Design review: a nanobody against a Bacillota XRE-family HTH domain

The target is the XRE-family helix-turn-helix (HTH) domain of a DNA-binding transcriptional regulator from Bacillota.

Target sequence: MANIEKLRRKAKLSQMQLATAMGVTQGTVSQWETGEIKPRANKLIELAKILNCSIDELFATEDVKVG

Starting nanobody, numbered sequentially along the chain: QVQLVESGGGLVQAGDSLRLSCAASGRTSSSPGMGWFRQALGKEREFVAVIFLDDGKTYYTDSVKGRFTISRDNAKNTVYLQMNSLKPEDTAVYYCARARPGTGYSIFSEESYAYWGQGTQVTVSS

Structure prediction before any mutation:
Amino acid sequence: MANIEKLRRKAKLSQMQLATAMGVTQGTVSQWETGEIKPRANKLIELAKILNCSIDELFATEDVKVG
Amino acid sequence: QVQLVESGGGLVQAGDSLRLSCAASGRTSSSPGMGWFRQALGKEREFVAVIFLDDGKTYYTDSVKGRFTISRDNAKNTVYLQMNSLKPEDTAVYYCARARPGTGYSIFSEESYAYWGQGTQVTVSS
């Protein structure tokens, strides 16, 4: 999911820092960011918590704006 | 407005324990969590621990893992930091803070926190 990488970078976290915080490997974070695997629901909630964003933002595209 | 008041700081010896309290009062808005930061003399303020208010999940900076425990009471308006096996390197002003939702900054970053206490000094002598 490309939005995970953008949100992680905005939060100023490396892949390793995010992986450590979530109890997963850096490789798992990389696979989430490329879309090779999708985080399970509990990991999506945890991502949103650590990145201090909504779950909807994890799925949003760059070109979609909701007013 | 939310007011945060820390208490429980003091002067202790290395190896001692200390428990900090943070009482929140006033109008509360939705918040993902409450945390502790610390600032040693001459250093930037750093993240120590956070507890998420919806499910109680906790995160700690590496230097305190296994020694510090963040918790909250049943009223959910008071957060604690139990500090065991204190070291001189833990000497700092400890700040309680309440997060603002949706900042897009890491929950480990002070930019995610909108409300801060005035701090309580913890001094650990060798």
């Amino acid at each position: 999911m490309a939005n995970i990488e953008k949100l992680r970078r905005k939060a100023k976290l490396s892949q390793m820092q995010l992986a450590t915080a979530m109890g997963v490997t850096q490789g798992t974070v990389s696979q989430w960011e490329t879309g090779e695997i999708k985080p399970r629901a509990n990991k999506l909630i945890e991502l949103a918590k650590i990145l201090n964003c909504s779950i909807d933002e994890l799925f949003a595209t760059e070109d979609v704006k909701v007013g | 407005q939310v007011q945060l008041v820390e208490s429980g700081g003091g002067l202790v010896q290395a190896g001692d324990s200390l428990r900090l309290s943070c009482a929140a009062s006033g109008r509360t808005s939705s918040s993902p969590g409450m945390g502790w930061f610390r600032q040693a003399l001459g250093k930037e303020r750093e993240f120590v621990a956070v507890i998420f208010l919806d499910d109680g999940k906790t995160y700690y900076t590496d230097s305190v893992k296994g020694r510090f425990t963040i918790s909250r009471d049943n009223a959910k308006n008071t957060v604690y930091l139990q500090m065991n096996s204190l070291k001189p390197e833990d000497t700092a002003v400890y700040y309680c803070a309440r997060a603002r939702p949706g900042t897009g900054y890491s929950i480990f970053s002070e930019e995610s926190y909108a409300y801060w206490g005035q701090g309580t000094q913890v001094t650990v002598s060798s």

All structures and binding outcomes here are computed predictions, not measurements.

The S112A form of the binder is predicted to grip the target far less tightly than the starting design, which serves as the first baseline. The binder's Ser112, in CDR3, hydrogen-bonds to Asn52 in a loop of the target, and with alanine there the binder has no reliable placement. Alanine differs from serine only by the missing hydroxyl, which suggests that this small polar group helps anchor the interface. Ser112 stays.

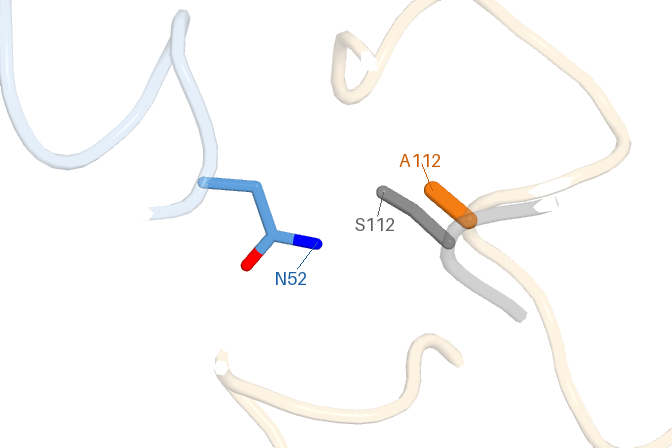
S112A beside target Asn52, with the old side chain in gray, the new one in orange and the target in blue. These views use one predicted model apiece and draw its polar contacts as dashes; a bond that most other predictions lack is treated as absent in the text.

The G104T variant is predicted to bind about as well as the baseline. Gly104 in CDR3 makes a backbone-to-backbone hydrogen bond with target Asn52. Threonine keeps that bond, rests against target Leu7 and Lys10, and hydrogen-bonds to the lysine, while elsewhere the binder's Tyr59 stops packing against target Glu46. There is evidently room for a modest side chain, but the added contacts bring no net gain, and glycine is kept.

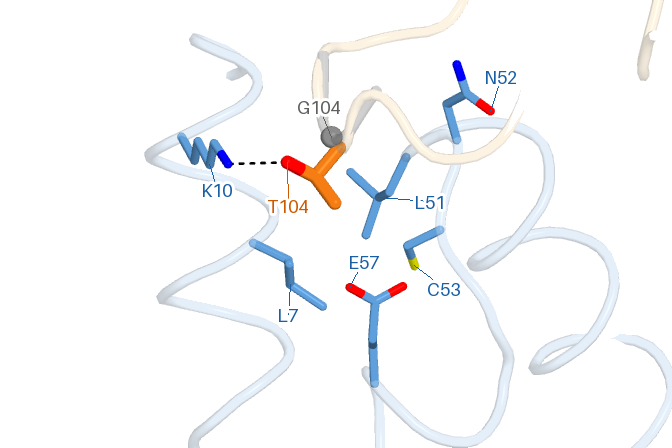
G104T among target Leu7, Lys10, Leu51, Asn52, Cys53 and Glu57.

After L53F/K57R, the binder is predicted to bind more tightly. Both replacements are in CDR2, where neither leucine nor phenylalanine at position 53 keeps steady contact with the target. The binder's Lys57 only grazes target Glu46, whereas Arg57 lies against target Lys49, although the binder's Tyr59 again loses its packing against Glu46. The broad tip of arginine may cover this helix better, but an indirect effect of Phe53 cannot be excluded. Both replacements enter the baseline.

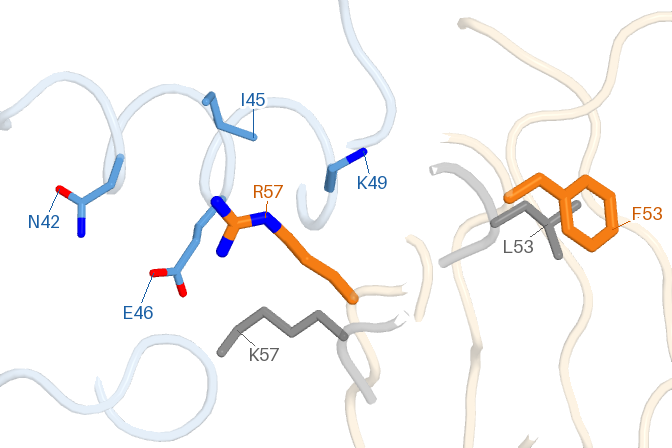
L53F/K57R with target Asn42, Ile45, Glu46 and Lys49.

With the G104Y/I107Y variant, the prediction is for much worse binding. In the baseline these CDR3 residues pair their backbones with the target's, Gly104 with Asn52 and Ile107 with Ile50, and the two isoleucines also pack together. The variant settles into no trustworthy pose. Large aromatic rings may crowd a stretch that has to approach the target closely, though either replacement could be responsible. Neither is kept.

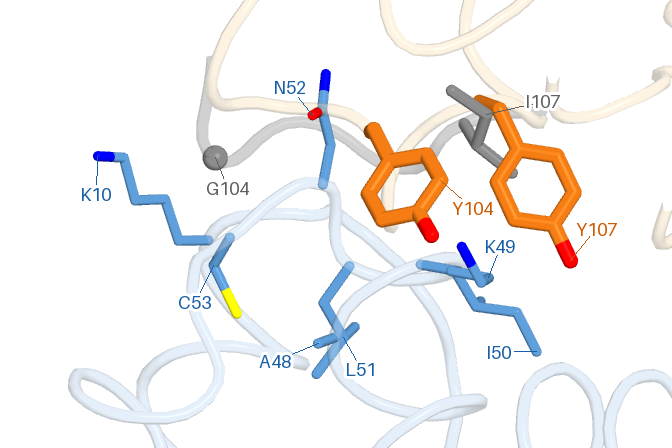
G104Y/I107Y laid onto the earlier pose, with target Lys10 and the stretch from Ala48 to Cys53.

For G102Y, predicted affinity improves over the baseline. The backbone of Gly102, in CDR3, hydrogen-bonds to target Asn52. Tyrosine preserves that bond and adds packing against target Cys53 and Ser54, the next residues of the same loop. The ring probably helps by covering surface that glycine cannot reach, at no cost to the existing bond. Tyr102 is carried forward.

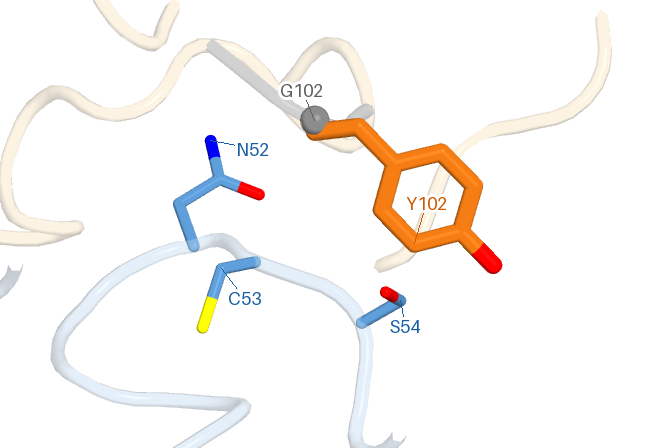
G102Y beside target Asn52, Cys53 and Ser54.

The F52K/S112Q form is expected to hold the target far more weakly. The binder's Phe52, in CDR2, lies against target Lys49 in the baseline, and its Ser112 bonds to target Asn52. No dependable complex emerges once both are replaced. Lysine would bring a positive charge up to another lysine, and glutamine may be too long to reproduce serine's bond. The two effects cannot be separated, and the baseline stands.

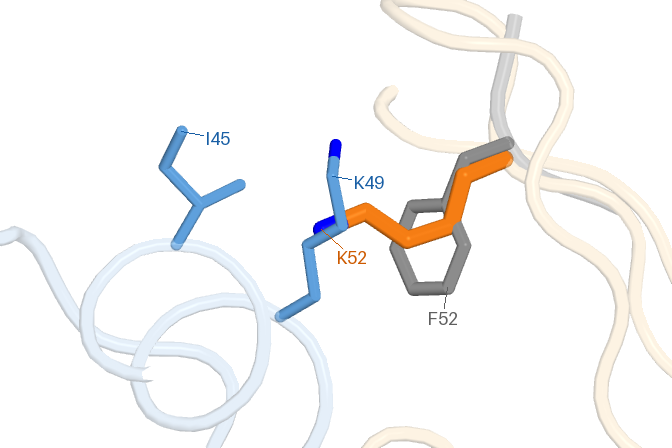
F52K laid onto the earlier pose, near target Ile45 and Lys49.

After R100T/S112L, the binder is predicted to bind much more loosely. Both CDR3 residues hydrogen-bond to target Asn52 in the baseline, Arg100 by a backbone bond, and the variant cannot be placed with confidence. Leucine has no hydroxyl and is bulkier than serine. Given the S112A result, losing the serine is a plausible cause, although Thr100 may contribute. The pair is dropped.

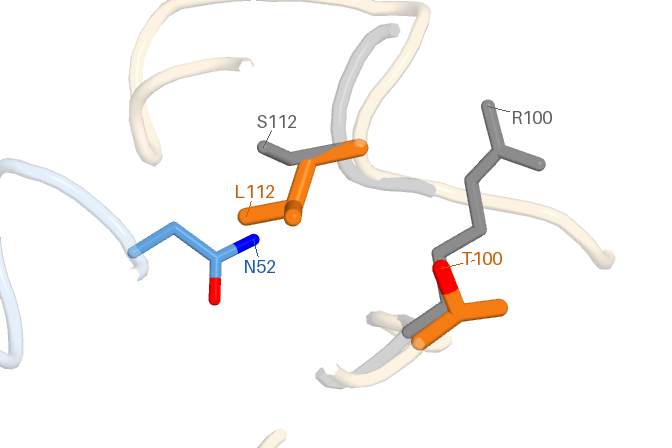
R100T/S112L laid onto the earlier pose, with target Asn52.

Set against the baseline, the S29D variant has equivalent computed binding. Position 29 lies in CDR1 and makes no lasting contact with the target as either serine or aspartate. The new negative charge appears to have no partner to attract or repel, and Ser29 remains.

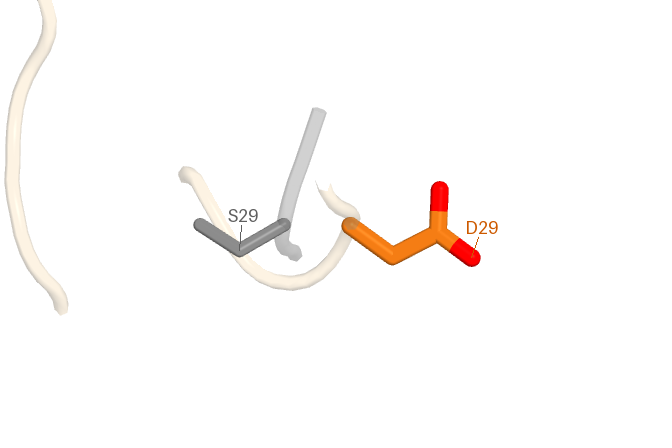
S29D, with no target residue close enough to be drawn.

The Y102G/T103S variant is predicted to bind far worse. Returning binder position 102 to glycine keeps the backbone bond to target Asn52 but gives up the packing against Cys53 and Ser54. Next along CDR3, Thr103 holds Asn52 through a backbone-to-backbone bond, a further hydrogen bond and packing, whereas Ser103 retains only a hydrogen bond. Undoing the tyrosine's gain probably explains part of the decline, and threonine's methyl group may also help seat the loop. Tyr102 and Thr103 stay.

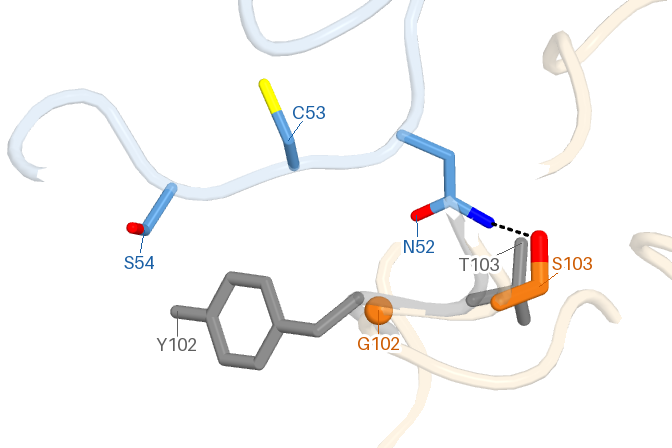
Y102G/T103S beside target Asn52, Cys53 and Ser54.

For T103I/S106V, predicted affinity falls steeply from the baseline. Before the change, the binder's Thr103 bonds to target Asn52 and its Ser106 sits against target Leu13. Afterwards there is no credible pose. Both replacements trade a hydroxyl for hydrocarbon in CDR3. Isoleucine cannot offer a side-chain hydrogen bond, and branched valine may restrict the loop, but neither effect is isolated here. Both are discarded.

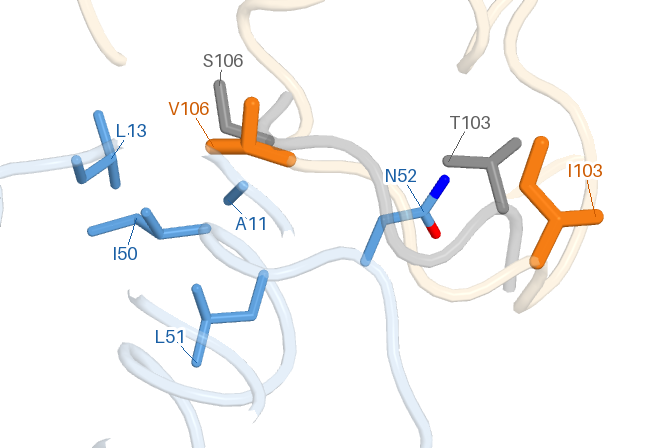
T103I/S106V with target Ala11, Leu13, Ile50, Leu51 and Asn52.

The Y59G/I107E form is modelled as gripping the target far less tightly. The binder's Tyr59 in CDR2 and Ile107 in CDR3 both press against target Ile50, and the tyrosine also hydrogen-bonds to target Glu46. The variant has no well-defined binding position. Glycine removes the ring and glutamate puts a charge beside a hydrophobic side chain, so together they probably dismantle the cover over Ile50. The baseline is unchanged.

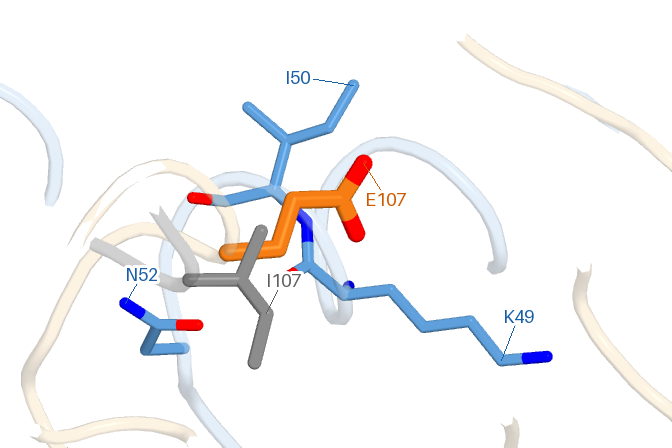
I107E near target Lys49, Ile50 and Asn52.

Compared with the baseline, the Y105N/A114G variant has better predicted binding. In CDR3, residue 105 only brushes target Ala11, Ile50, Leu51 and Asn52, whether it is tyrosine or asparagine, and residue 114 has no steady target contact in either form. The contacts do not explain the gain. An effect on loop shape is possible, but it cannot be assigned to either replacement. Both join the baseline.

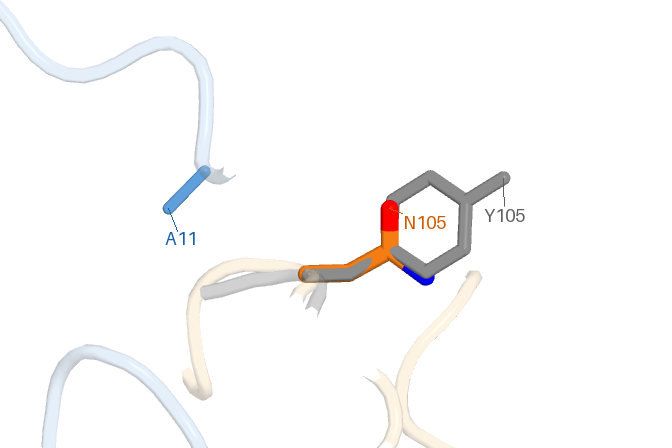
Y105N near target Ala11.

After Y59N, the binder is expected to bind far more loosely. Tyr59 of the binder spans target Glu46 and Ile50, and replacing it alone is enough to leave the pose unresolved. Asparagine can form hydrogen bonds, but it probably lacks both the reach to meet the glutamate and the flat surface to cover the isoleucine. Tyr59 is retained.

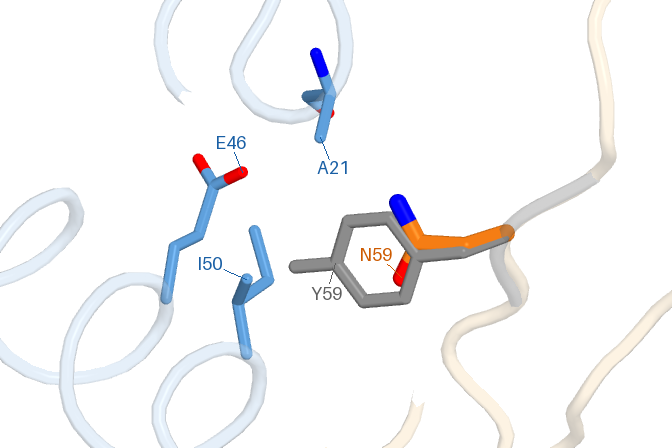
Y59N laid onto the earlier pose, with target Ala21, Glu46 and Ile50.

With R57Y/S106G, the expected result is much worse binding. In the current baseline, the binder's Arg57 hydrogen-bonds to target Asn42, forms a salt bridge with Glu46 and lies along Lys49. Tyrosine packs against Glu46 and Lys49 but makes neither polar link. In CDR3, Gly106 exchanges serine's contact with target Leu13 for a backbone-to-backbone bond with target Leu51. The pose shifts, and the binder's Tyr59 loses its hydrogen bond to Glu46. Lost charge pairing and a more flexible loop could each contribute, and neither replacement is adopted.

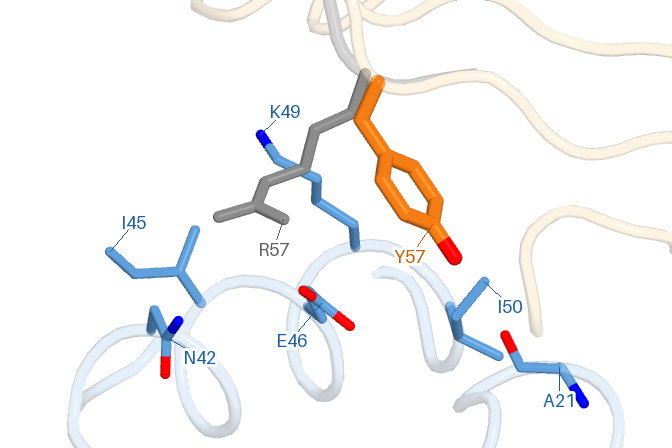
R57Y among target Ala21, Asn42, Ile45, Glu46, Lys49 and Ile50.

For F52G/I107W, computed affinity drops far below the baseline. Glycine removes the binder's ring from beside target Lys49, while tryptophan puts a much larger group where the binder's Ile107 packs against and bonds to target Ile50. No convincing complex is found. A gap at one site and crowding at the other are both reasonable explanations, and the pair is set aside.

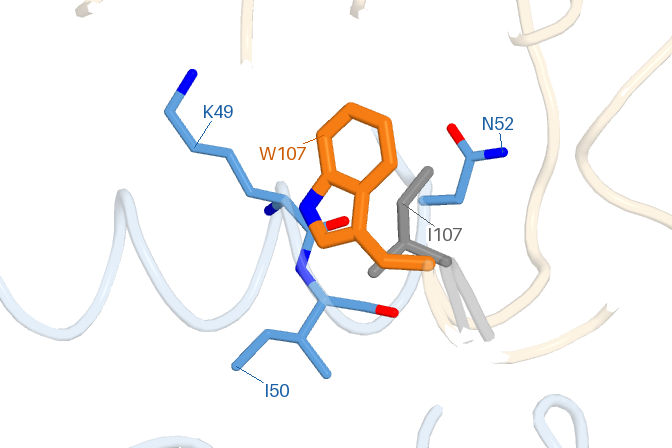
I107W laid onto the earlier pose, with target Lys49, Ile50 and Asn52.

The N105H form is predicted to grip the target about as tightly as the baseline. Histidine, like asparagine, makes only glancing contact with target Ala11, Ile50, Leu51 and Asn52. This fits a CDR3 side chain that contributes little directly to the interface. Asn105 stays.

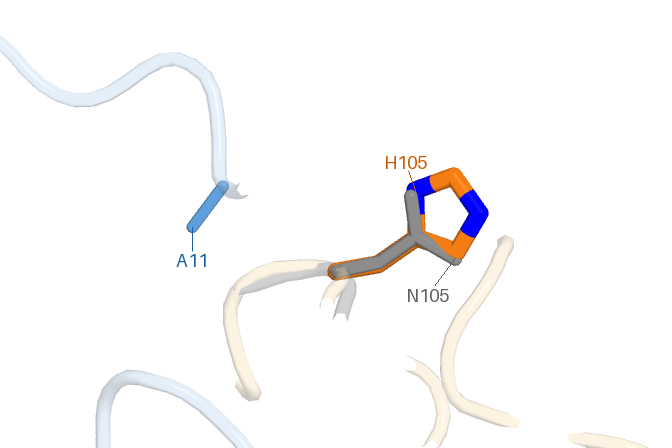
N105H near target Ala11.

Weighed against the baseline, the R57K/G104K variant has far poorer predicted binding. The binder's Lys57 still touches target Lys49 but lacks arginine's links to Asn42 and Glu46, despite carrying the same charge. The binder's Lys104 keeps the backbone bond to target Asn52, packs against target Leu7 and Lys10, and gains a salt bridge with target Glu57. It also brings its positive charge close to that of Lys10, and the binder's Thr103 no longer packs against Asn52. The repulsion and lost contacts may together outweigh the new bridge. Neither lysine is kept.

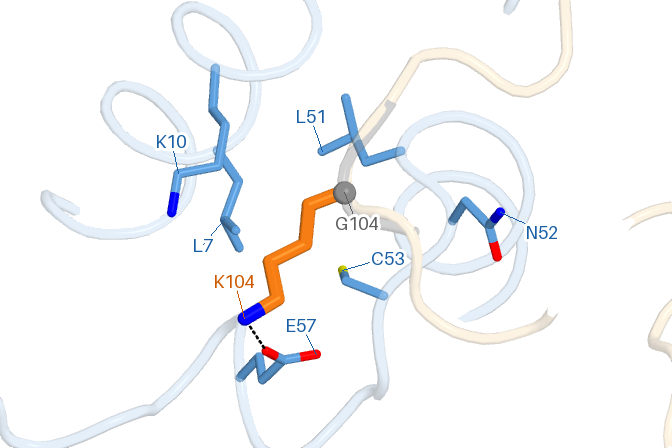
G104K among target Leu7, Lys10, Leu51, Asn52, Cys53 and Glu57.

After D55E/G104K, the binder is predicted to bind much more weakly. In the baseline, Asp55 in CDR2 forms a salt bridge with target Lys49, and Gly104 bonds to target Asn52. The variant adopts a different pose without either contact: its Glu55 hydrogen-bonds to target Gln17, and its Lys104 just skims target Gly23 and Lys43. The longer acid may fit poorly at Lys49, or the lysine may disfavor the original site. Both variants containing Lys104 fare badly, but it is never tested alone. The baseline holds.

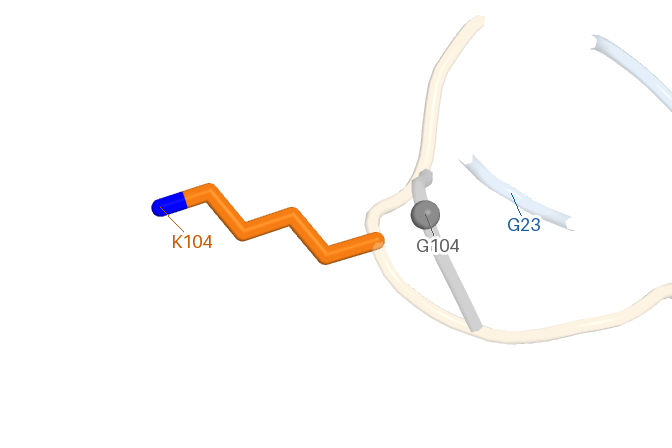
G104K near target Gly23, with the old binder laid onto the new pose.

The R100K variant is expected to bind about the same as the baseline. Arginine and lysine at this CDR3 position make the same backbone hydrogen bond to target Asn52, so exchanging one long, positive side chain for another appears to matter little. Arg100 is kept.

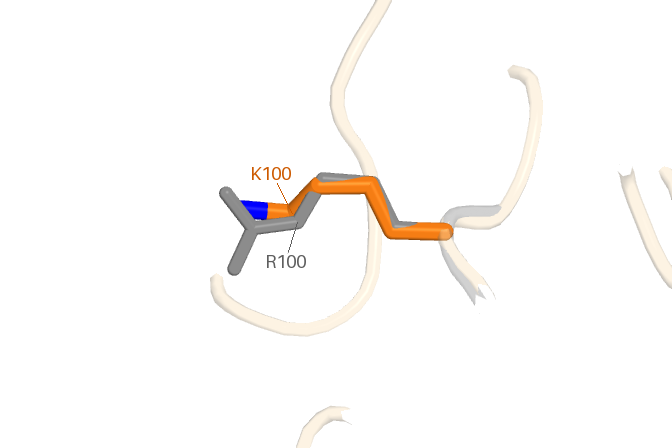
R100K, with no target residue near enough to be drawn.

The best design overall carries L53F/K57R/G102Y/Y105N/A114G. It is predicted to bind far better than the starting nanobody, and its interface is modelled with confidence.

Final sequence: QVQLVESGGGLVQAGDSLRLSCAASGRTSSSPGMGWFRQALGKEREFVAVIFFDDGRTYYTDSVKGRFTISRDNAKNTVYLQMNSLKPEDTAVYYCARARPYTGNSIFSEESYGYWGQGTQVTVSS

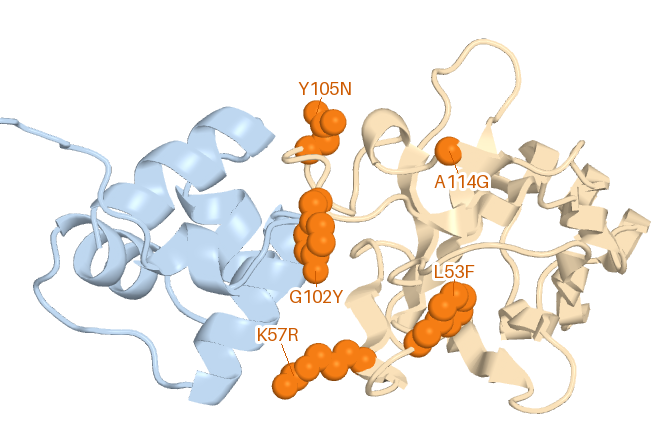
The whole final complex, with the target in pale blue, the binder in pale orange and the side chains that differ from the start as orange spheres.

The predictions favor a binder that surrounds target Asn52 with hydrogen bonds from CDR3. Binder positions 100, 102, 103 and 104 make backbone bonds, and Thr103 and Ser112 supply small hydroxyl side chains. The evidence is firmest for Ser112, where removing the hydroxyl alone is very costly, and for Tyr102, whose ring extends the interface over target Cys53 and Ser54. Binder position 100 accepts arginine or lysine, and position 104 accepts glycine or threonine.

Along the target's helix from Asn42 to Ile50, the predictions favor complementary charge next to close packing. Target Lys49 is met by the binder's acidic Asp54 and Asp55 and its aromatic Phe52. The binder's Arg57 reaches target Asn42 and Glu46, and its Tyr59, for which asparagine is no substitute, links Glu46 to Ile50. The hydrophobic Ile107 and Phe108 of the binder also cover target Ile50, with Phe108 reaching target Ala21 and the small Ser106 resting against target Leu13. The binder's Phe53, Asn105 and Gly114 come from favorable pairs but have no clear contact role.

The clearest things to avoid in the binder are losing the Ser112 hydroxyl and shortening Tyr59. Evidence from paired replacements, which is less certain, also argues against bulky or charged residues at 104 and 107, and against replacing Phe52, Asp55, Arg57, Thr103 or Ser106. Extra contacts alone do not ensure better predicted binding, and the clearest gain comes from adding packing while leaving the existing hydrogen bonds intact.